A small helical binder has to grip a surface of strands and loops, where greasy side chains lie among charged groups and exposed backbone. The chemical problem is to cover the greasy parts closely without stranding polar atoms away from water. The target here is the biotin carboxyl carrier protein of acetyl-CoA carboxylase from Micromonospora, and the binder has three helices and 82 residues.

Target sequence: MVEVEWPEGTPGVAATVPAVPLVEADAGLHYVCAPMVATLYLAPSPGADPFVSEGDHVVPGQQVAILEAMKMMIPVEADRAGEVVKVLVPNATPVEYGERLIALAVSEG

Starting binder: SIDDILKELQSILKKIVEIYMEAFKRIPGEAREEFKKVMDELSKLIKKVDNSDSEEEWKEYKKELEEIYKKAEKIYKRIKNN

Folding the sequences together gives this model.
């Protein structure tokens, strides 16, 4: 029977700065963001077609999702005209305020 | 009734969100920083309300939500006046 102690290993040198685990690559995109903590729904009901899909064109005021908090459903609307490049958060997923939900390629001012 | 208190909670939540959205439109970076603590408190309270069916608990949560609203108003006034 052999008992083995875990050596500390070589003297550890802490890296001066750890690498950032995520790289943001979002130049030129506009984001529709959550105005509050809530649960995000991308369709009006289970099994329904989503409000928007990647590649769709949206206009200001067009509903793109629902947020639910305190049993209240709050529509999320696009604030810019553009094309939906990416839906960043899955259906029925908790989100925090300020969290990016949908990326738009803004077509014009 | 339980429906009435829920509508009151929802009305106050709307007002808090509107205050934040208005602040964010004016000074996005400062609004996000200044509101962080208030929105953390709001997050906890939303969870409490969502996990409760009790009219008596909701009346207590309404008082907490009103305090959060007052904090949000103070922050917004400070941002607007600067």
């Amino acid at each position: 029977m052999v008992e083995v102690e875990w050596p500390e290993g070589t003297p550890g040198v802490a890296a001066t700065v750890p690498a950032v685990p995520l790289v943001e690559a979002d130049a030129g995109l506009h984001y529709v963001c959550a105005p509050m903590v809530a649960t995000l729904y991308l369709a009006p009901s289970p099994g329904a077609d989503p409000f928007v899909s990647e590649g769709d064109h949206v206009v200001p005021g067009q509903q793109v999702a629902i947020l639910e908090a305190m049993k209240m459903m709050i529509p999320v609307e696009a604030d810019r005209a553009g094309e939906v490049v990416k839906v960043l958060v899955p259906n029925a997923t908790p989100v925090e305020y300020g969290e990016r939900l949908i990326a738009l390629a803004v077509s014009e001012g | 009734s339980i429906d009435d208190i829920l509508k009151e909670l929802q009305s106050i939540l709307k007002k808090i969100v509107e205050i934040y959205m208005e602040a964010f439109k004016r000074i996005p970076g400062e609004a996000r920083e200044e509101f962080k603590k208030v929105m953390d408190e709001l997050s906890k309270l939303i969870k409490k309300v969502d996990n409760s069916d009790s009219e008596e608990e909701w009346k207590e949560y309404k008082k907490e939500l009103e305090e959060i609203y007052k904090k949000a108003e103070k922050i917004y006034k400070r941002i607007k006046n600067n």

All structures and outcomes below are model predictions, which experiments might not bear out. In each round, a script makes one or more swaps in the running best, initially the starting binder.

## Round 1: Leu9, Met21 and Asp50

The binder takes Leu9→Trp, Met21→Trp and Asp50→Phe together. Leu9 grazes target Met70, Met21 grazes target Pro35, and Asp50 hydrogen-bonds to the backbone of target Met70.

These swaps are expected to weaken the complex greatly, and they are dropped. The variant cannot be placed reliably on the target. The bulky rings may crowd the interface, and phenylalanine lacks a hydrogen-bonding side chain, but no single swap can be blamed.

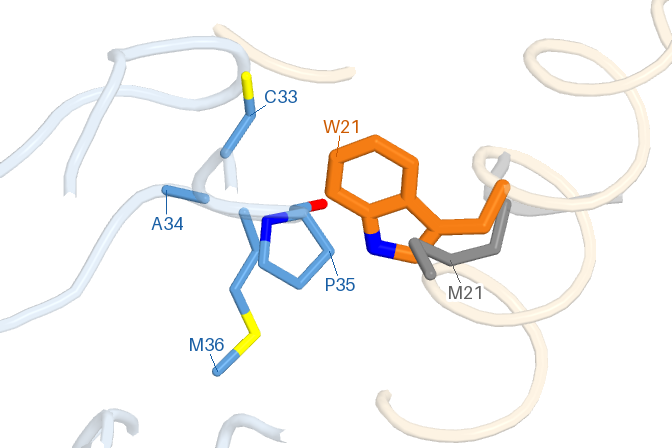
Met21→Trp, overlaid on the earlier pose near target Cys33, Ala34, Pro35 and Met36, with the old side chain gray, the new one orange and target residues blue. Throughout, dashed lines are the polar contacts of just the one model drawn; the discussion ignores those that don't recur across predictions.

## Round 2: Lys36, Ile46 and Ser52

The binder's swaps are Lys36→Ile, Ile46→Val and Ser52→Tyr. Lys36 brushes target Tyr97, Ile46 rests against target Val37, Ala69 and Met70, and Ser52, in a loop, has no lasting contact.

The variant is predicted to hold on far more loosely than the running best, and is set aside. No dependable binding arrangement emerges. Shortening Ile46 could leave a hydrophobic gap, though the other swaps may also contribute.

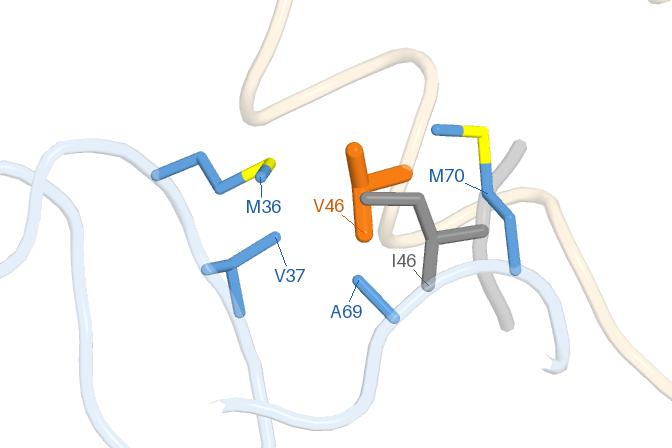
Ile46→Val beside target Met36, Val37, Ala69 and Met70.

## Round 3: Asp50

Asp50→Glu lengthens the acidic side chain on binder helix 2 that hydrogen-bonds to the backbone of target Met70.

In the model, this appears to boost binding, and the variant becomes the running best. Glu50 keeps the hydrogen bond, while binder Leu65 loses touch with target Met70. The extra methylene may let the carboxylate reach the backbone with less strain, although the contacts alone do not explain the gain.

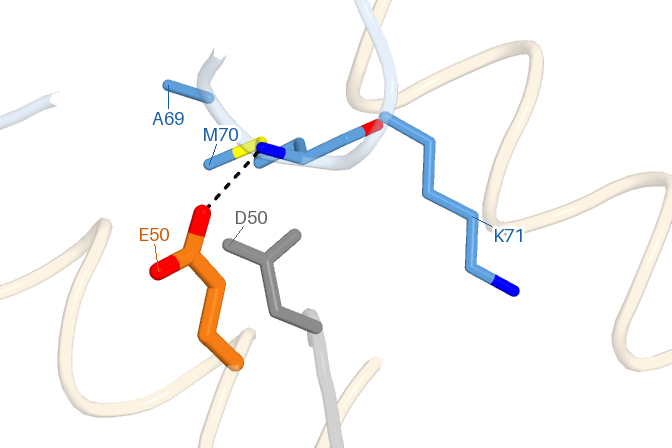
Asp50→Glu beside target Ala69, Met70 and Lys71.

## Round 4: Glu30

Glu30→Lys reverses a charge on binder helix 2, at a position with no persistent target contact.

The prediction is that this probably makes no difference to binding, so Glu30 stays. Lysine finds no steady partner either, which may be why either charge serves.

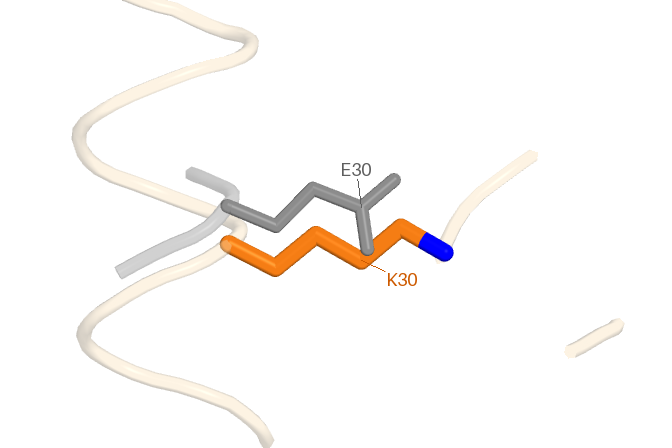
Glu30→Lys, with no target residue close enough to be shown.

## Round 5: Tyr20

Tyr20→Leu replaces a ring on binder helix 1 that lies against target Pro35.

Compared with the running best, the variant's computed binding is worse, and Tyr20 is retained. Leucine only skims Pro35, and a new contact between binder Leu13 and target Met36 does not compensate. Aromatic faces pair well with proline rings, and leucine probably lacks the necessary reach and flat surface.

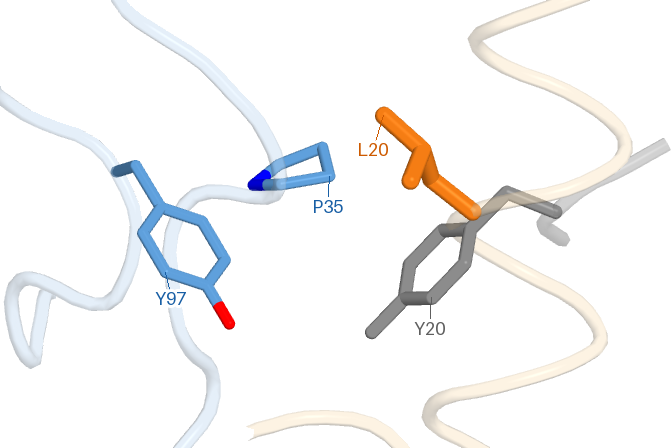
Tyr20→Leu beside target Pro35 and Tyr97.

## Round 6: Gln10

Gln10→Trp alters a residue on binder helix 1 that hydrogen-bonds to the backbone of target Met70 and leans on target Met72.

With this swap, recognition of the target is predicted to deteriorate sharply, so Gln10 stays. The model finds no trustworthy placement for the variant. A rigid indole probably cannot reproduce the hydrogen bond of a slim, flexible amide, and may not fit beside Met72.

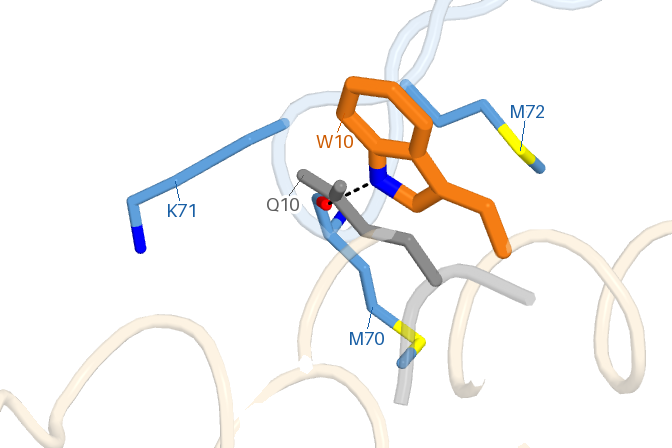
Gln10→Trp beside target Met70, Lys71 and Met72.

## Round 7: Leu13

Leu13→Phe enlarges a side chain on binder helix 1 that nestles against target Ala69, Met70 and Met72.

The swap is expected to weaken the complex and is not kept. Phenylalanine preserves those contacts and adds target Met36 and Ile74, but binder Val17 loses its hold on those same residues. The ring seems to take over its neighbor's space, so its wider reach need not mean a better fit.

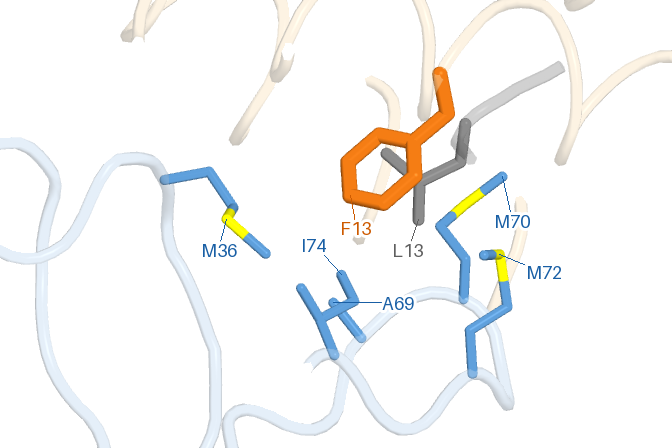
Leu13→Phe among target Met36, Ala69, Met70, Met72 and Ile74.

## Round 8: Tyr20, Lys36 and Ile46

The binder takes Tyr20→Met, Lys36→Ile and Ile46→Thr. Tyr20 lies against target Pro35, Lys36 brushes target Tyr97, and Ile46 sits among target Met36, Val37, Ala69 and Met70.

The modelled grip is far looser than that of the running best, and the swaps are discarded. How the variant would dock is uncertain. Losing the ring and putting a hydroxyl into a greasy patch are both plausible costs, but the effects cannot be separated.

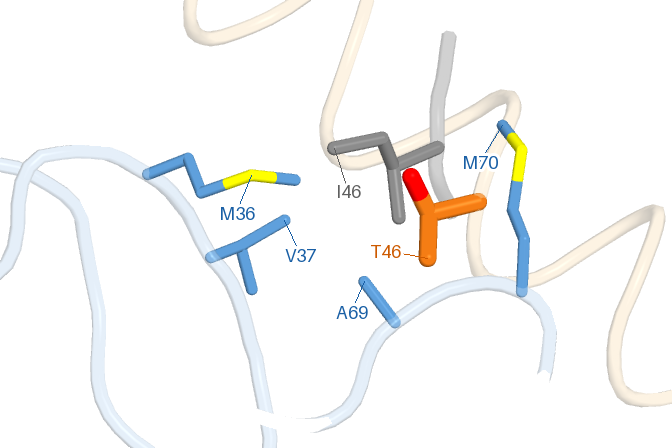
Ile46→Thr beside target Met36, Val37, Ala69 and Met70.

## Round 9: Val17

Val17→Arg puts a long, charged side chain on binder helix 1, where valine touches target Met36 and Ile74.

This appears to compromise predicted binding, so Val17 remains. Arginine keeps those contacts, reaches target Pro35 and hydrogen-bonds to the backbone of target Pro75, while binder Leu13 gains target Met36. The cost of drawing a charge out of water into nonpolar surroundings may outweigh these additions.

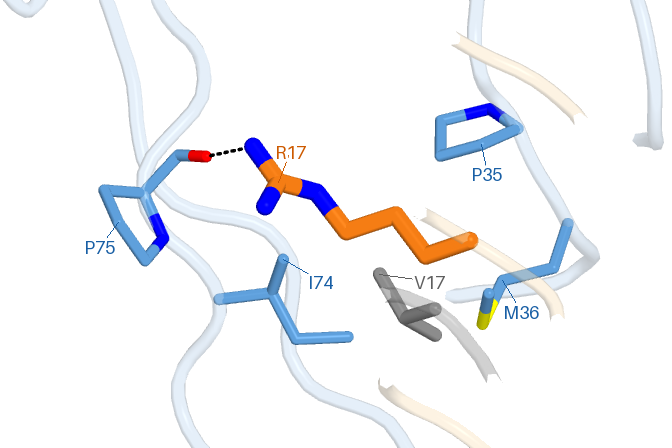
Val17→Arg beside target Pro35, Met36, Ile74 and Pro75.

## Round 10: Leu13, Met21 and Asp40

The binder's swaps are Leu13→Val, Met21→Gln and Asp40→Arg. Leu13 meets target Ala69, Met70 and Met72, Met21 now has no steady partner, and Asp40 grazes target Tyr97.

Together they probably improve binding, according to the model, and all are carried forward. Val13 keeps target Met70 and Met72 but gives up Ala69, Gln21 settles against target Pro35, and Arg40 makes no lasting contact. Elsewhere, binder Tyr20 gains a hydrogen bond to target Tyr97, binder Glu50 lies closer against target Met70, and binder Val17 leaves target Ile74. The helices may be seating more comfortably, but the credit belongs to the set.

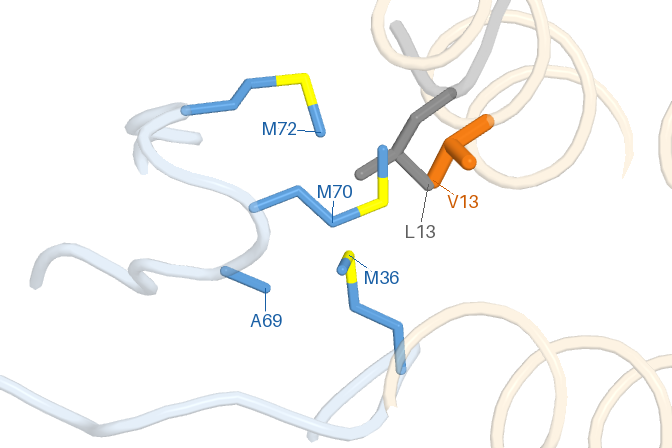
Leu13→Val beside target Met36, Ala69, Met70 and Met72.

## Round 11: Ile46

Ile46→Leu moves a branch point in a side chain on binder helix 2, which at this stage contacts target Val37 and Met70.

Set against the running best, the variant is computed to bind much worse, so Ile46 stays. Leucine keeps Met70 but loses Val37, and the contacts of helix 1 shift. Binder Val13 leaves target Met70 as binder Leu9 and Gln10 move against it, and binder Val17 trades target Pro35 and Met36 for Ile74. Since the two side chains are isomers, shape is the likely cause: isoleucine's branch near the backbone may help seat the whole interface.

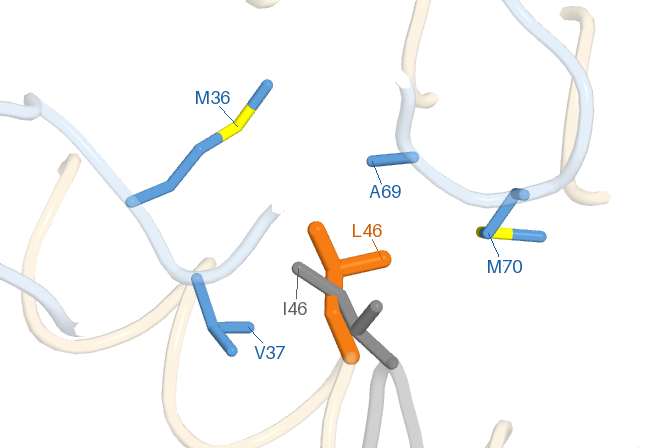
Ile46→Leu beside target Met36, Val37, Ala69 and Met70.

## Round 12: Phe24

Phe24→Leu trims a residue on binder helix 1 whose ring only just reaches target Asp79.

With this swap, recognition is predicted to improve greatly, and the variant becomes the running best. Leu24 rests against Asp79. Binder Gln21 leaves target Pro35 and hydrogen-bonds to the backbone of target Pro75 and Glu77, while binder Val17 exchanges target Met36 for Ile74. The ring may have been propping the helix away from this strand, whose backbone the glutamine can now engage.

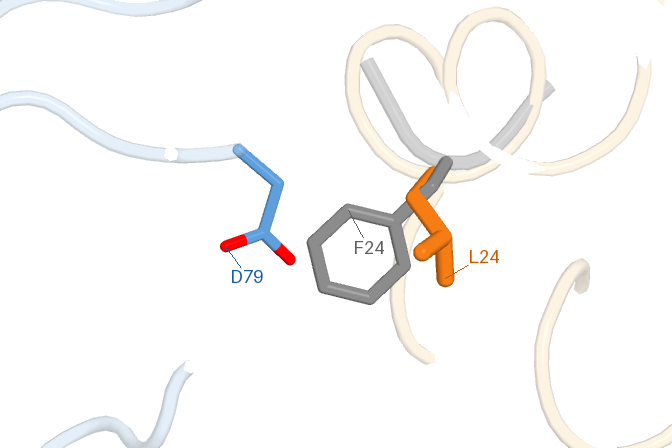
Phe24→Leu near target Asp79, with the old binder overlaid on the new pose.

## Round 13: Leu9

Leu9→Ile changes the branching of a residue on binder helix 1 that lightly touches target Met70.

The swap is expected to leave the strength of the complex essentially unchanged, and Leu9 is retained. Isoleucine makes fuller contact with Met70, but at the rim of the interface this may be worth little.

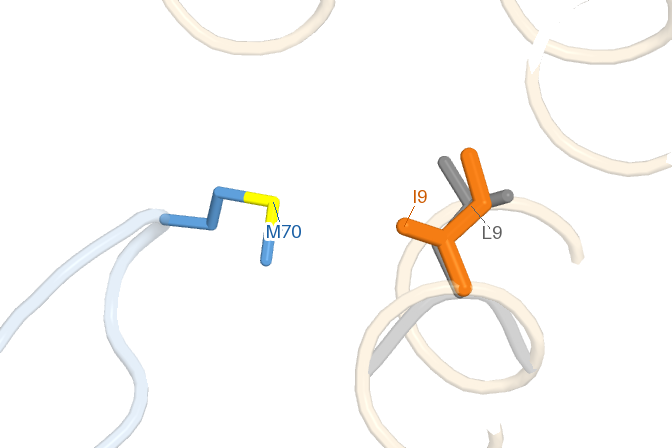
Leu9→Ile beside target Met70.

## Round 14: Ser54

Ser54→Asp adds a charge to a binder loop, where the serine has no stable target contact.

The variant is predicted to hold on about as tightly as the running best, which stands. Aspartate also stays clear of the target, probably facing solvent. Binder Arg32 loses contact with target Cys33 at no evident cost.

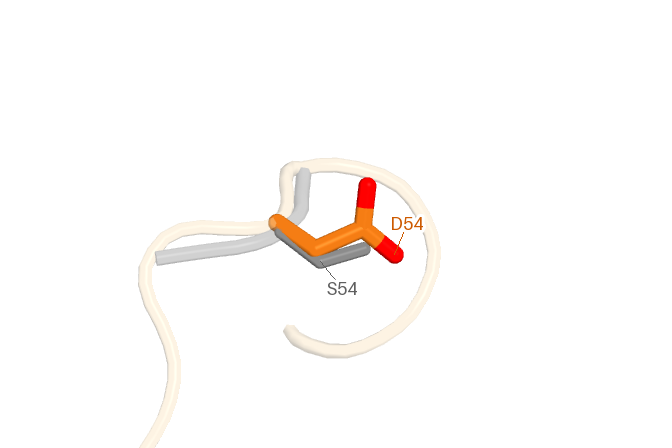
Ser54→Asp, with no target residue near enough to be drawn.

## Round 15: Lys70

Lys70→Arg exchanges one basic residue for another on binder helix 3, where the lysine does not engage the target.

In the calculation this appears neutral, and it is not adopted. Arginine likewise has no steady partner, although binder Lys25 picks up target Gly61. Keeping the same charge away from the interface presumably disturbs little.

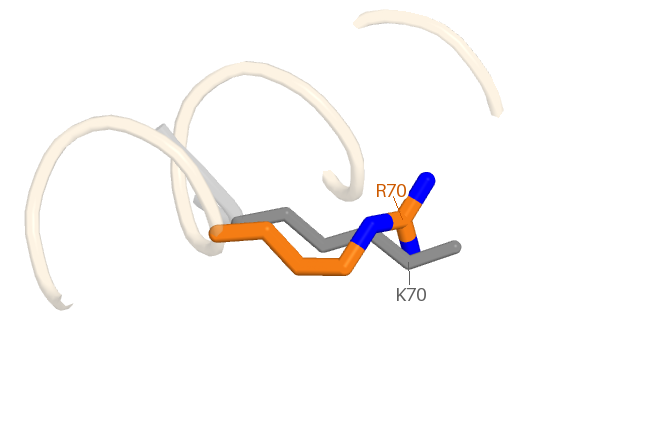
Lys70→Arg in the binder, with no target residue in range.

## Round 16: Leu42

Leu42→Phe introduces a ring on binder helix 2, in place of a leucine with no regular target contact.

The model suggests that this probably impairs binding, so Leu42 stays. Phe42 and binder Val13 both gain target Met36, but binder Pro28 loses target Arg80 and binder Arg32 loses target Cys33. Extra bulk in the middle may tilt the binder and lift that end away.

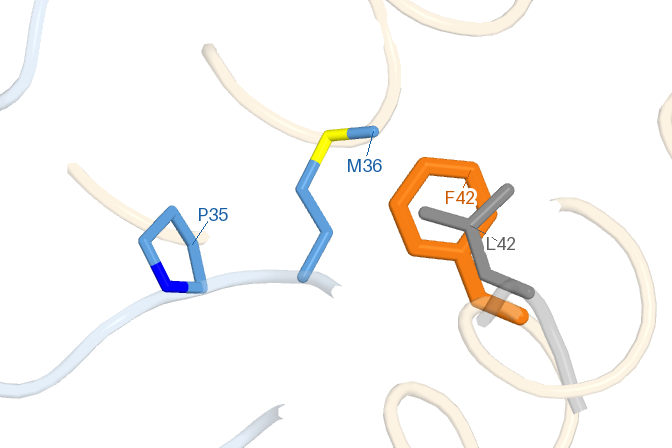
Leu42→Phe beside target Pro35 and Met36.

## Round 17: Leu6, Leu9 and Tyr20

Binder helix 1 takes Leu6→Met, Leu9→Tyr and Tyr20→Leu. Leu6 skims target Met70 and Lys71, Leu9 skims target Met70, and Tyr20 lies against target Pro35 and Tyr97.

Computed binding is judged far worse than that of the running best, and none of the swaps is kept. No credible docked structure results. Tyr20→Leu was unfavorable alone in round 5 and likely contributes, but the share of the other swaps is unknown.

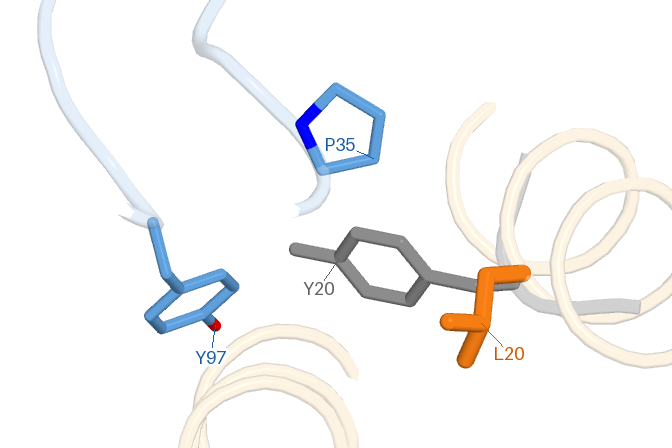
Tyr20→Leu, overlaid on the earlier pose beside target Pro35 and Tyr97.

## What this target asks of a binder

The best design overall comes from round 12 and carries Leu13→Val, Met21→Gln, Phe24→Leu, Asp40→Arg and Asp50→Glu. It is predicted to bind far better than the starting binder, with a confidently modelled interface.

Final binder: SIDDILKELQSIVKKIVEIYQEALKRIPGEAREEFKKVMRELSKLIKKVENSDSEEEWKEYKKELEEIYKKAEKIYKRIKNN

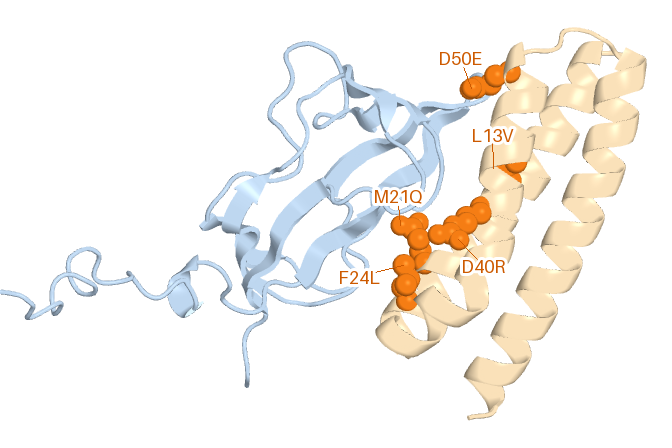
The final complex, with the target pale blue, the binder pale orange and the side chains that differ from the start shown as orange spheres.

At the nonpolar center, the predictions favor compact, branched side chains. Binder Val13 covers target Met70 and Met72, binder Val17 covers target Pro35 and Ile74, and binder Ile46, where even an isomer fares poorly, fits against target Met36, Val37 and Met70. An aromatic ring is favored at binder position 20, against target Pro35 and Tyr97, whereas leucine is preferred to phenylalanine at position 24, beside target Asp79.

Around this center, the predictions favor flexible polar side chains that reach the target's backbone: binder Gln10 and Glu50 for Met70, and binder Gln21 for Pro75 and Glu77. The final model also has salt bridges from binder Lys25, Arg32 and Lys47 to target Glu77, Asp79 and Glu96 respectively, though no swap tests them.

The predictions argue against large rings at binder positions 10, 13 and 42, arginine at 17, and leucine at 20 or 46. The swaps tried at positions 30, 54 and 70, away from the interface, make little difference. Throughout, a side chain's new contacts are best weighed against what its neighbors lose.